A tyrosine sits in a loop of a bacterial acetyltransferase, a ribosomal protein N-acetylase, with a glycine and a serine following it. That loop, a nearby helix and the enzyme's N-terminal stretch form the target site for a helical minibinder of 78 residues. Every structure here is predicted, and every verdict on binding is computed from the modelled interface rather than measured.

Target sequence: MSWQRSPWPVTLRHGTLALRPLRRRDREAWEEQRTHNREWLTPWDATSPVPGAGPASFGQMVRWHGRQGRDGSAYTWGVVLDDDRPDRDRLVGLLSLGGIQYGSVLSGSIGYWIDRREAGRGLTPTAVAMATDWAFRSAGLHRVEVNIRPENAASLRVVAKLGLRDEGLRRAYLHVDGAWRDHRTFAVTAEEVPDGLLVRWLASRPRP

Starting binder: SAEELIREFAREVKKEMRKAGVDPSGALEEIRRLVRANPHDADGLFDGLQAYLDRVGVKKISRFQVHEFVLAVIAALQ

The predicted pose of the binder on its target:
């Protein structure tokens, strides 16, 4: 029996890309990211069906993410690049593993966004693969899924690159951009990637 | 063994009950009862343990710890 309350907090790393918990001192970087990427992200941002719901501040959000992680109910990382100065990493996105069900389900769902200025570098499929492998190896999950609006071509390319299995359309599944929106579900299970999803992704991408 | 896992988990629950100012007596027997009622039912055991922890006001035993115990104790009973 593990005596740790949770496998969180944790930092995941591959090369200069890392997934780490957000910190209160990330506030300015996070606000810049959200402002710069607003039009890029708005069509895909989860929205509350209850007006005004949600954390009142960045600090409240960070504390809430921390509570979720310590409980094992959801895990949220800042996506960061280490520009040869680990103490000065640069926030470039967010990745969450949420909707976690235990018992005989052992499943979670990954959501993410990446700064549009960093698109085309393979960061998103790498981050998703890193979190998926951690979900299987450390978080006790059997299955990971990604739910994507049919209109989100960029995200559909990510799951295609990773080879996630298409499990069909969920009608009016998530509240996104002010309304309930259809989503396509893609998934992978631990036995489908016994050596890890990251290894599969890295082996499949073009050589530099 | 299953009994060893039950005693270890109960010890952790009792520790957190004491920190919260809650009487820890009866925790071992209730956890044992929940396991005996759900020897093959991971969902039932998980839900039962969560409901118990909520009822006694223990907030520092995480869903992940409960999950780890559930899988371990059910495996030990097979």
């Amino acid at each position: 029996m593990s005596w740790q309350r949770s496998p969180w907090p944790v930092t995941l790393r591959h090369g200069t890309l890392a997934l780490r918990p957000l910190r209160r001192r990330d506030r300015e970087a996070w606000e810049e990211q959200r402002t710069h990427n607003r039009e890029w992200l708005t069509p895909w941002d989860a929205t509350s069906p209850v007006p005004g719901a949600g954390p009142a501040s960045f600090g409240q959000m960070v504390r809430w993410h921390g509570r979720q992680g310590r409980d094992g109910s959801a895990y949220t990382w800042g996506v960061v690049l280490d520009d040869d100065r680990p103490d000065r990493d640069r926030l470039v996105g967010l990745l969450s593993l949420g909707g976690i069900q235990y018992g005989s389900v052992l499943s979670g769902s990954i959501g993410y966004w990446i700064d549009r200025r960093e698109a085309g570098r393979g960061l998103t499929p790498t981050a998703v693969a890193m979190a998926t492998d951690w979900a299987f190896r450390s978080a006790g999950l059997h299955r990971v899924e990604v739910n994507i609006r049919p209109e989100n071509a960029a995200s559909l390319r990510v799951v295609a690159k990773l080879g996630l299995r298409d499990e069909g359309l969920r009608r009016a599944y998530l509240h996104v951009d002010g309304a309930w929106r259809d989503h396509r579900t893609f998934a992978v299970t631990a036995e489908e990637v016994p050596d890890g999803l990251l290894v599969r992704w890295l082996a499949s991408r073009p050589r530099p | 063994s299953a009994e060893e896992l039950i005693r270890e988990f109960a010890r952790e629950v009792k520790k957190e009950m004491r920190k919260a100012g809650v009487d820890p007596s009866g925790a071992l027997e209730e956890i044992r009862r929940l396991v005996r009622a759900n020897p093959h039912d991971a969902d039932g055991l998980f839900d039962g343990l969560q409901a118990y922890l909520d009822r006694v006001g223990v907030k520092k035993i995480s869903r992940f710890q409960v999950h780890e115990f559930v899988l371990a104790v059910i495996a030990a009973l097979q």

The tyrosine is the target's Y102, and the binder's F46, R63 and H67 gather around it. From binder helix 3, A42 and D43 meet the same loop at G103 and S104. At the start of helix 4, R63 and F64 hydrogen bond through their backbones to the target's D71. This starting design is the current lead until a variant outperforms it.

The first variant pairs K60Q, in the loop before helix 4, with H67L, within that helix, and it underperforms badly in silico. No reliable binding pose emerges, so only the old contacts offer clues. K60 sits near the target's R5, another positive charge, while H67 rests against the target's Y102 and L106. Removing a repulsion seems harmless, which casts suspicion on the leucine, but the two mutations are not separated.

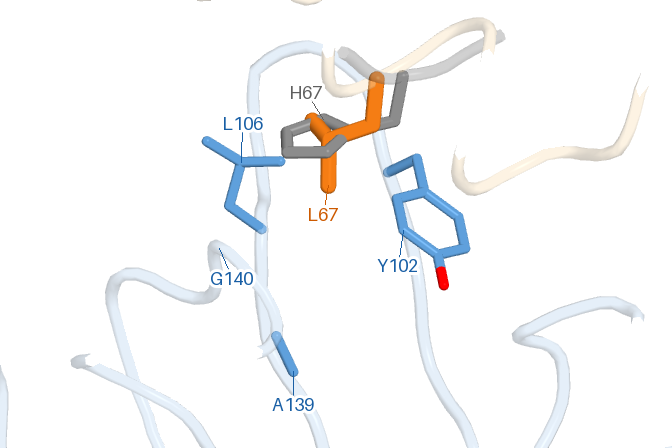
H67L near the target's Y102 and L106, with the old side chain in gray, the new one in orange and target residues in blue. Only one of the repeated predictions is pictured each time, with dashes for its possible hydrogen bonds; the text goes by what most predictions agree on, which may be fewer bonds.

R63E reverses a charge at the start of helix 4, and predicted affinity decreases sharply. The arginine lies against the target's D71 and Y102, whereas the glutamate variant cannot be placed with confidence. A likely reason is that an acid beside D71 repels the very residue the binder's backbone needs to approach.

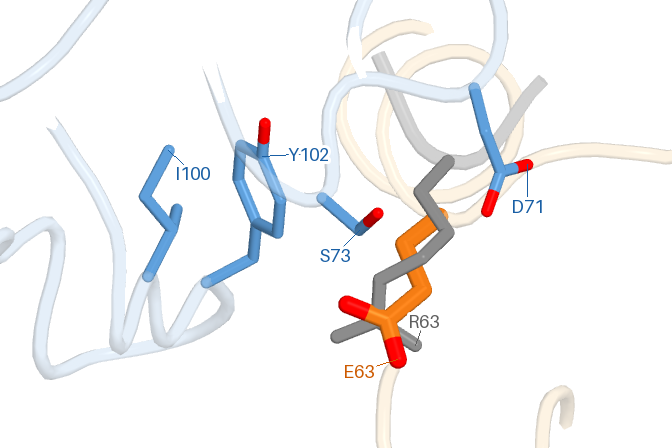
R63E beside the target's D71, S73, I100 and Y102.

On helix 1, E8D leaves predicted binding about where it was. The glutamate only grazes the target's W3, and the shorter aspartate hydrogen bonds to the backbone of the target's M1. A bond to a chain end, which is often mobile, may be worth little alone. The current lead keeps E8.

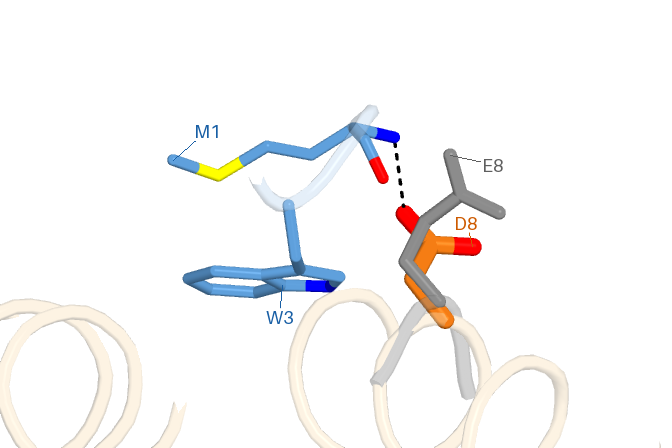
E8D with the target's M1 and W3.

F64L, on helix 4, is predicted to impair binding severely. The phenylalanine nestles against the target's R5, S6, P7 and A139 while its backbone bonds to D71. With leucine there is no dependable pose. Leucine is still hydrophobic, so the size and flat face of the ring probably matter here.

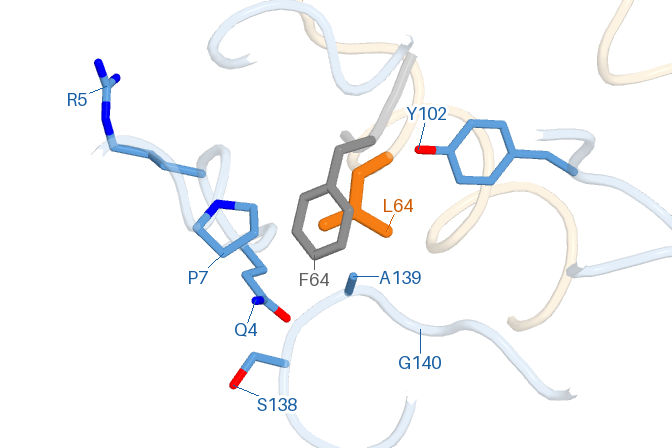
F64L among the target's R5, P7, Y102 and A139.

F64V puts valine at the same position and is also expected to hurt a great deal. Again the complex is too uncertain to read new contacts from. Valine is shorter still and less comfortable in a helix, and it presumably cannot span the space between the target's P7 and A139 as the ring does.

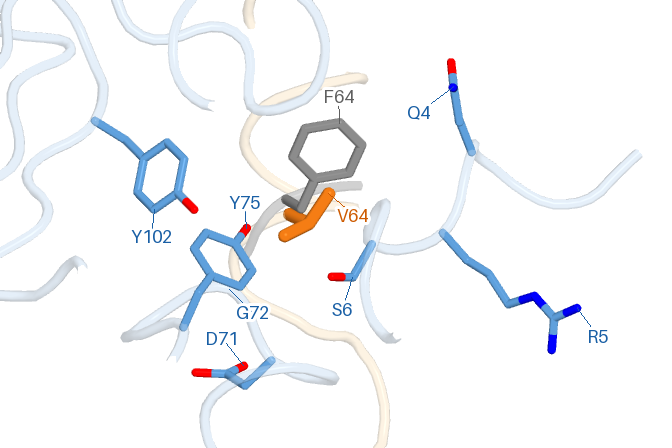
F64V with the target's R5, S6, D71 and Y102.

Back on helix 1, E12D makes no appreciable difference in silico. A glancing contact with the target's W3 gives way to hydrogen bonds with S2 and the W3 backbone. Exposed polar groups must give up water to bond with each other, which may cancel the benefit. The mutation is not kept.

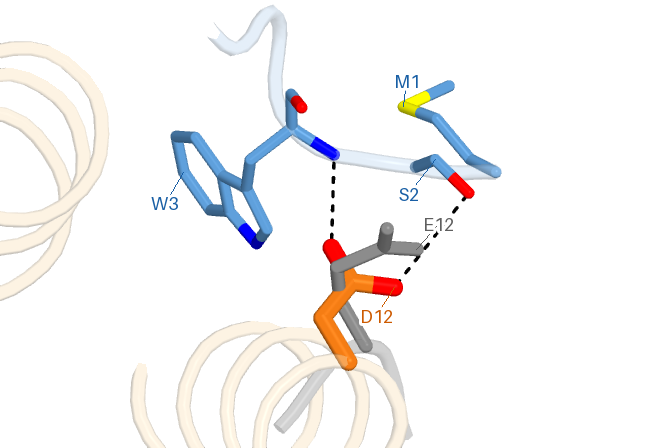
E12D alongside the target's M1, S2 and W3.

With Q65L on helix 4, predicted affinity holds steady. The glutamine leans on the target's R5, while the leucine lies against W3. R5 now forms salt bridges with the binder's E12 and E16 and bonds to the K60 backbone, losing both its repulsion with K60 and its packing against S62. These changes look favorable on balance, so the contacts do not explain the flat result. Q65 stays.

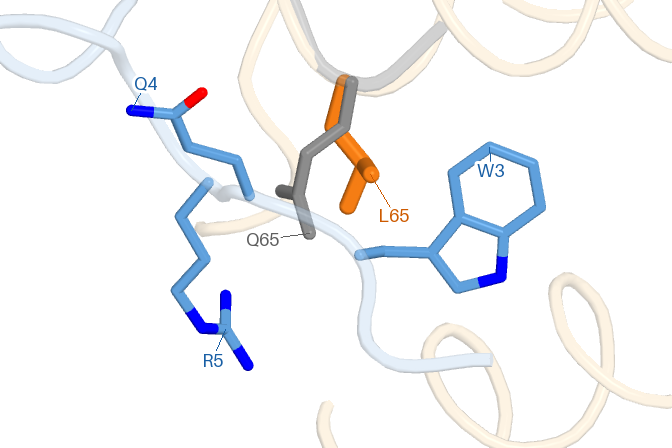
Q65L next to the target's W3, Q4 and R5.

D43S, on helix 3, is predicted to improve binding. The aspartate presses against the target's G103 and S104, bonding to both the backbone and the side chain of S104. Serine retains only the backbone bond, and elsewhere the binder's R63 gains a hydrogen bond to the backbone of the target's I100. A small neutral group may be cheaper to tuck against this loop than a charged one. The variant becomes the current lead.

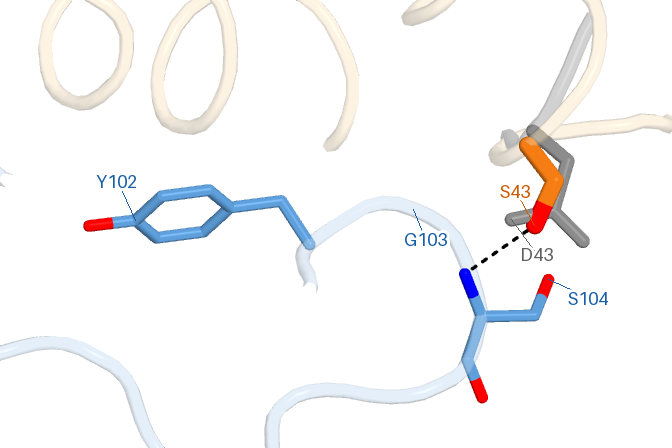
D43S at the target's Y102, G103 and S104.

Together, H67N and E68Q on helix 4 perform about as well as the current lead in silico. Asparagine preserves the histidine's contact with the target's Y102, and glutamine stays against W3 while adding a bond to the Q4 backbone. The binder's L71 settles onto the target's L106, but R63 loses its bond to I100. Gains and losses may offset each other, and the pair is set aside.

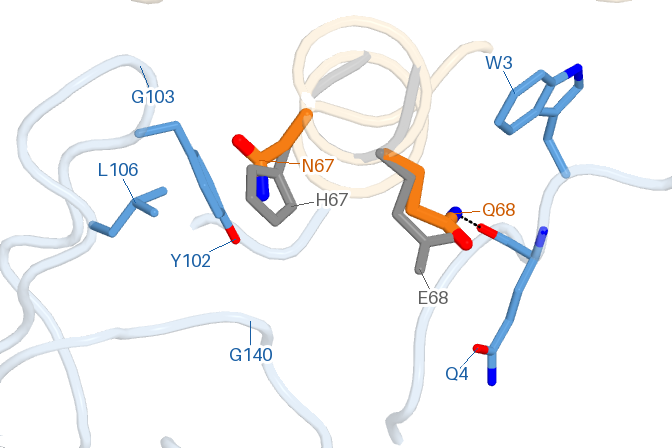
H67N and E68Q with the target's W3, Q4, Y102 and L106.

H67N alone is expected neither to help nor to hurt. Either side chain touches the target's Y102. The binder's L71 again gains contact with L106, while R63 lets go of the target's I100 and F64 of R5. The histidine ring appears dispensable when a smaller polar group replaces it, though the current lead is unchanged.

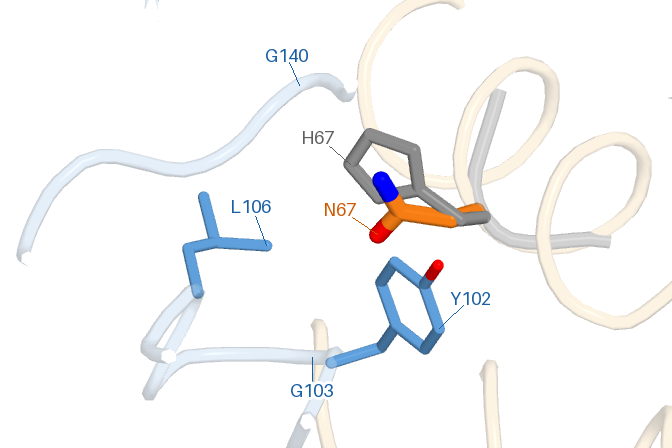
H67N near the target's Y102, G103 and L106.

Farther along helix 4, L71Q outperforms the current lead in silico. Leucine makes only faint contact with the target's L106, whereas glutamine hydrogen bonds to the backbone of G103. Glycine has no side chain to shield its backbone, so a long polar residue plausibly finds a partner that leucine cannot use. Q71 is carried forward with S43.

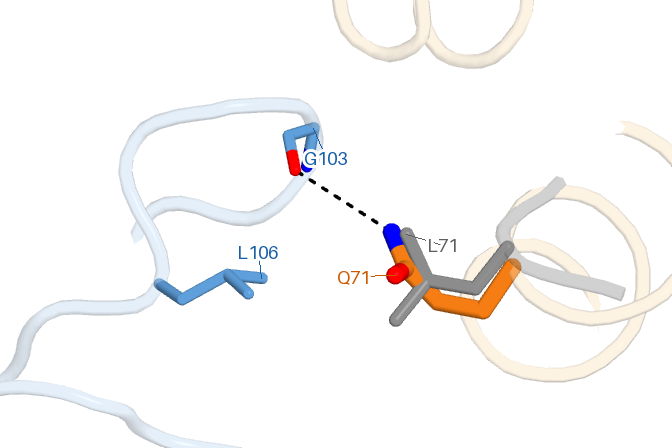
L71Q beside the target's G103 and L106.

The next variant combines E8S with H67N, and predicted affinity increases. Where glutamate skims the target's M1 and W3, serine hydrogen bonds to the M1 backbone and to W3 itself. N67 maintains the contact with the target's Y102, the binder's S43 gains a bond to the S104 side chain, and F64 slips off R5. Since H67N was neutral earlier, serine is the likelier contributor, but neither mutation is tried alone alongside Q71. Both join the current lead.

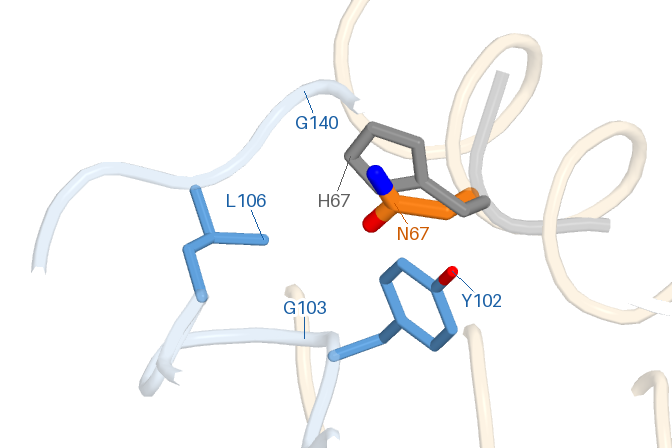
H67N with the target's Y102, G103, L106 and G140.

Making R63Y and F64L together is predicted to impair binding heavily. Tyrosine preserves the backbone-to-backbone bond with the target's D71 and touches G72, S73 and Y102, but gives up the arginine's other contacts with D71. Leucine reaches the target's P7, Y102 and A139 while losing S6 and its own backbone bond to D71. The binder's S43 and S62 also shed hydrogen bonds. F64L is already damaging alone in the predictions, so the effect of the tyrosine remains unclear.

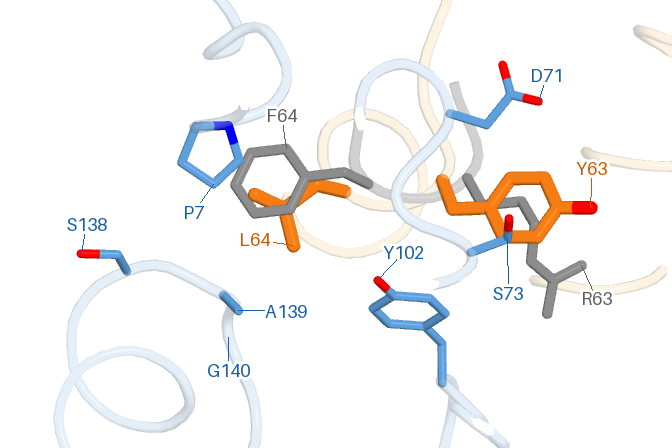
R63Y and F64L among the target's P7, D71, S73, Y102 and A139.

S8K with N67E underperforms the current lead by a wide margin in silico. Lysine still bonds to the target's M1 backbone, but rests on W3 without the serine's hydrogen bond. Glutamate keeps the target's Y102 and adds L106 and a bond to the G103 backbone, while S43 loses its bond to the S104 side chain. The cost could come from the missing bonds, from partly burying a charge at position 67, or from both.

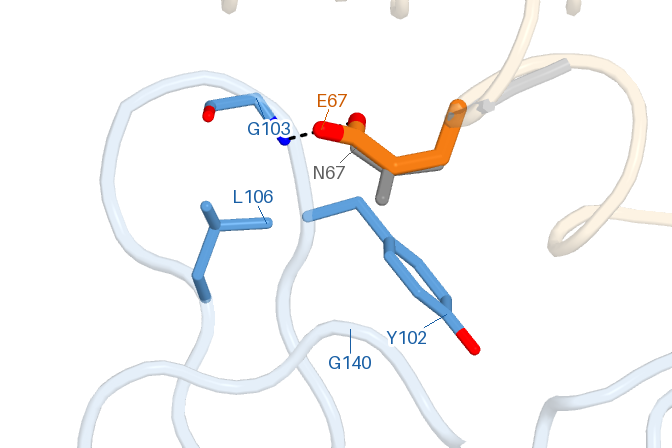
N67E near the target's Y102, G103 and L106.

When S43L is paired with F64E, predicted affinity decreases steeply, and the model offers no trustworthy pose. Leucine removes the hydroxyl facing the target's S104, and glutamate puts a charge where the ring meets S6, P7 and A139. The other mutations at position 64 suggest that losing the ring would suffice, so this says little about leucine at 43.

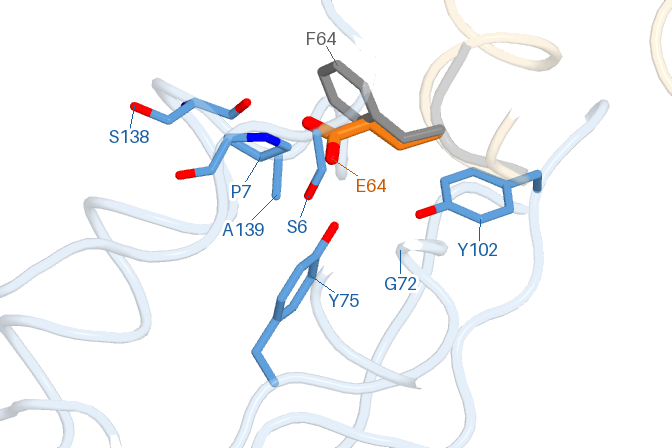
F64E, with the variant overlaid on the earlier design's pose, near the target's S6, P7 and A139.

K60E plus E68Q leaves predicted binding essentially unchanged. Position 60 trades its repulsion with the target's R5 for a salt bridge, and Q68 keeps W3 while touching Q4 and bonding to its backbone. The binder's S8, F64 and A72 also gain packing along this N-terminal stretch. Water may screen the charges enough to mute the swap, but the added contacts bring no evident reward. Neither mutation is kept.

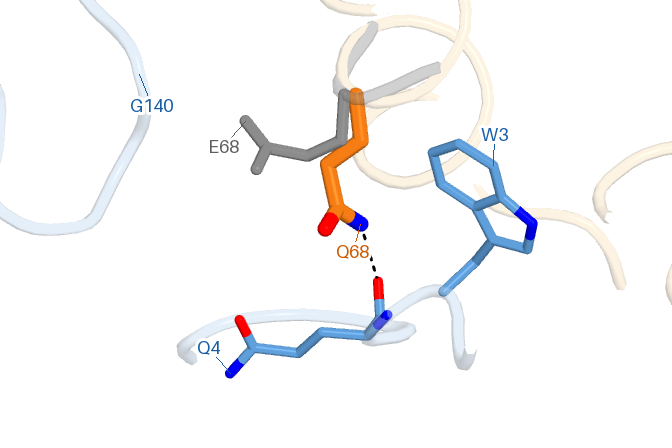
E68Q with the target's W3, Q4 and G140.

S8E on helix 1 and A42M on helix 3 are together expected to hurt considerably. Glutamate touches the target's M1 but lacks the serine's hydrogen bonds to M1 and W3. Methionine sits against the target's G103, as alanine does, yet the binder's Q71 loses its bond to that glycine. The bulkier side chain may disturb the loop, although its share cannot be separated from the loss of serine.

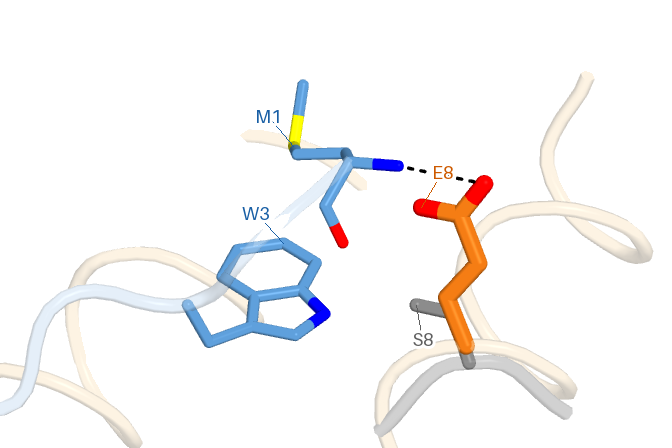
S8E beside the target's M1 and W3.

A42P with E68Q comes out level with the current lead in silico. Proline preserves the alanine's contact with the target's G103. Q68 again adds packing and a backbone bond at the target's Q4, which F64 now touches too. Proline is compact and often tolerated at the start of a helix, which may explain why it fits here. The current lead stays as it is.

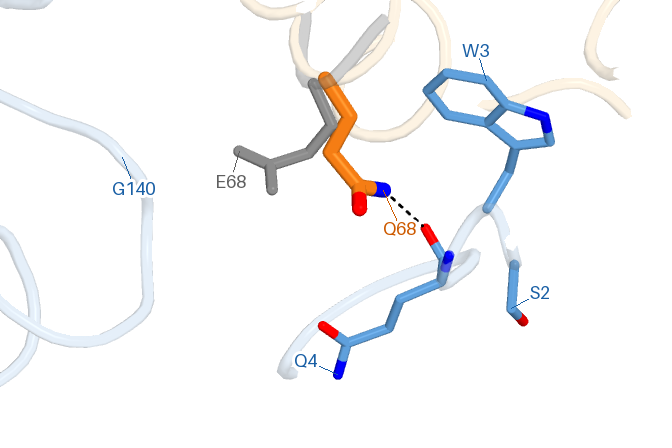
E68Q alongside the target's S2, W3 and Q4.

The best design overall carries E8S, D43S, H67N and L71Q. It far outperforms the start in silico, and its interface is predicted with confidence.

Final binder: SAEELIRSFAREVKKEMRKAGVDPSGALEEIRRLVRANPHDASGLFDGLQAYLDRVGVKKISRFQVNEFVQAVIAALQ

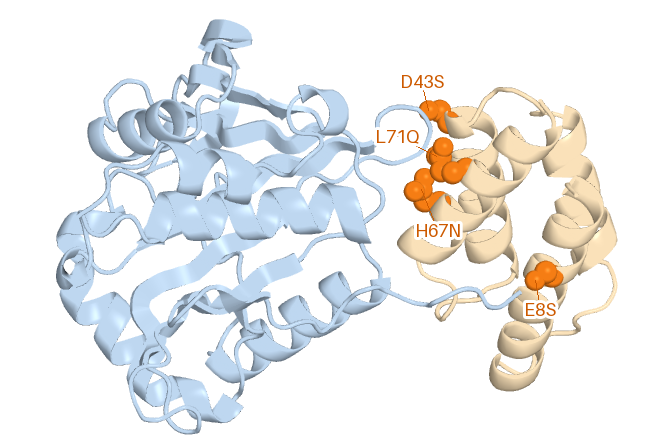
The final complex, with the target in pale blue, the binder in pale orange and side chains that differ from the start as orange spheres.

Against this target, the predictions favor an anchor at the start of binder helix 4: arginine at 63 against the target's D71 and Y102, and phenylalanine at 64 against S6, P7 and A139, with both backbones bonded to D71. Around that anchor they favor neutral polar side chains that can bond to the target's loops. Serine at 43 meets S104, glutamine at 71 reaches G103, and serine at 8, on less direct evidence, holds M1 and W3. The binder's L5, F9, E68 and F69 also surround W3, and F46 flanks Y102. Position 67 accepts histidine or asparagine, and position 42 a compact alanine or proline.

The clearest things to avoid, by these predictions, are an acid at 63 and a smaller aliphatic residue at 64. Leucine or glutamate at 67 and methionine at 42 are suspect, though each appears only alongside another mutation. Extra salt bridges to the target's R5, or extra bonds to its N-terminal backbone alone, are expected to add little.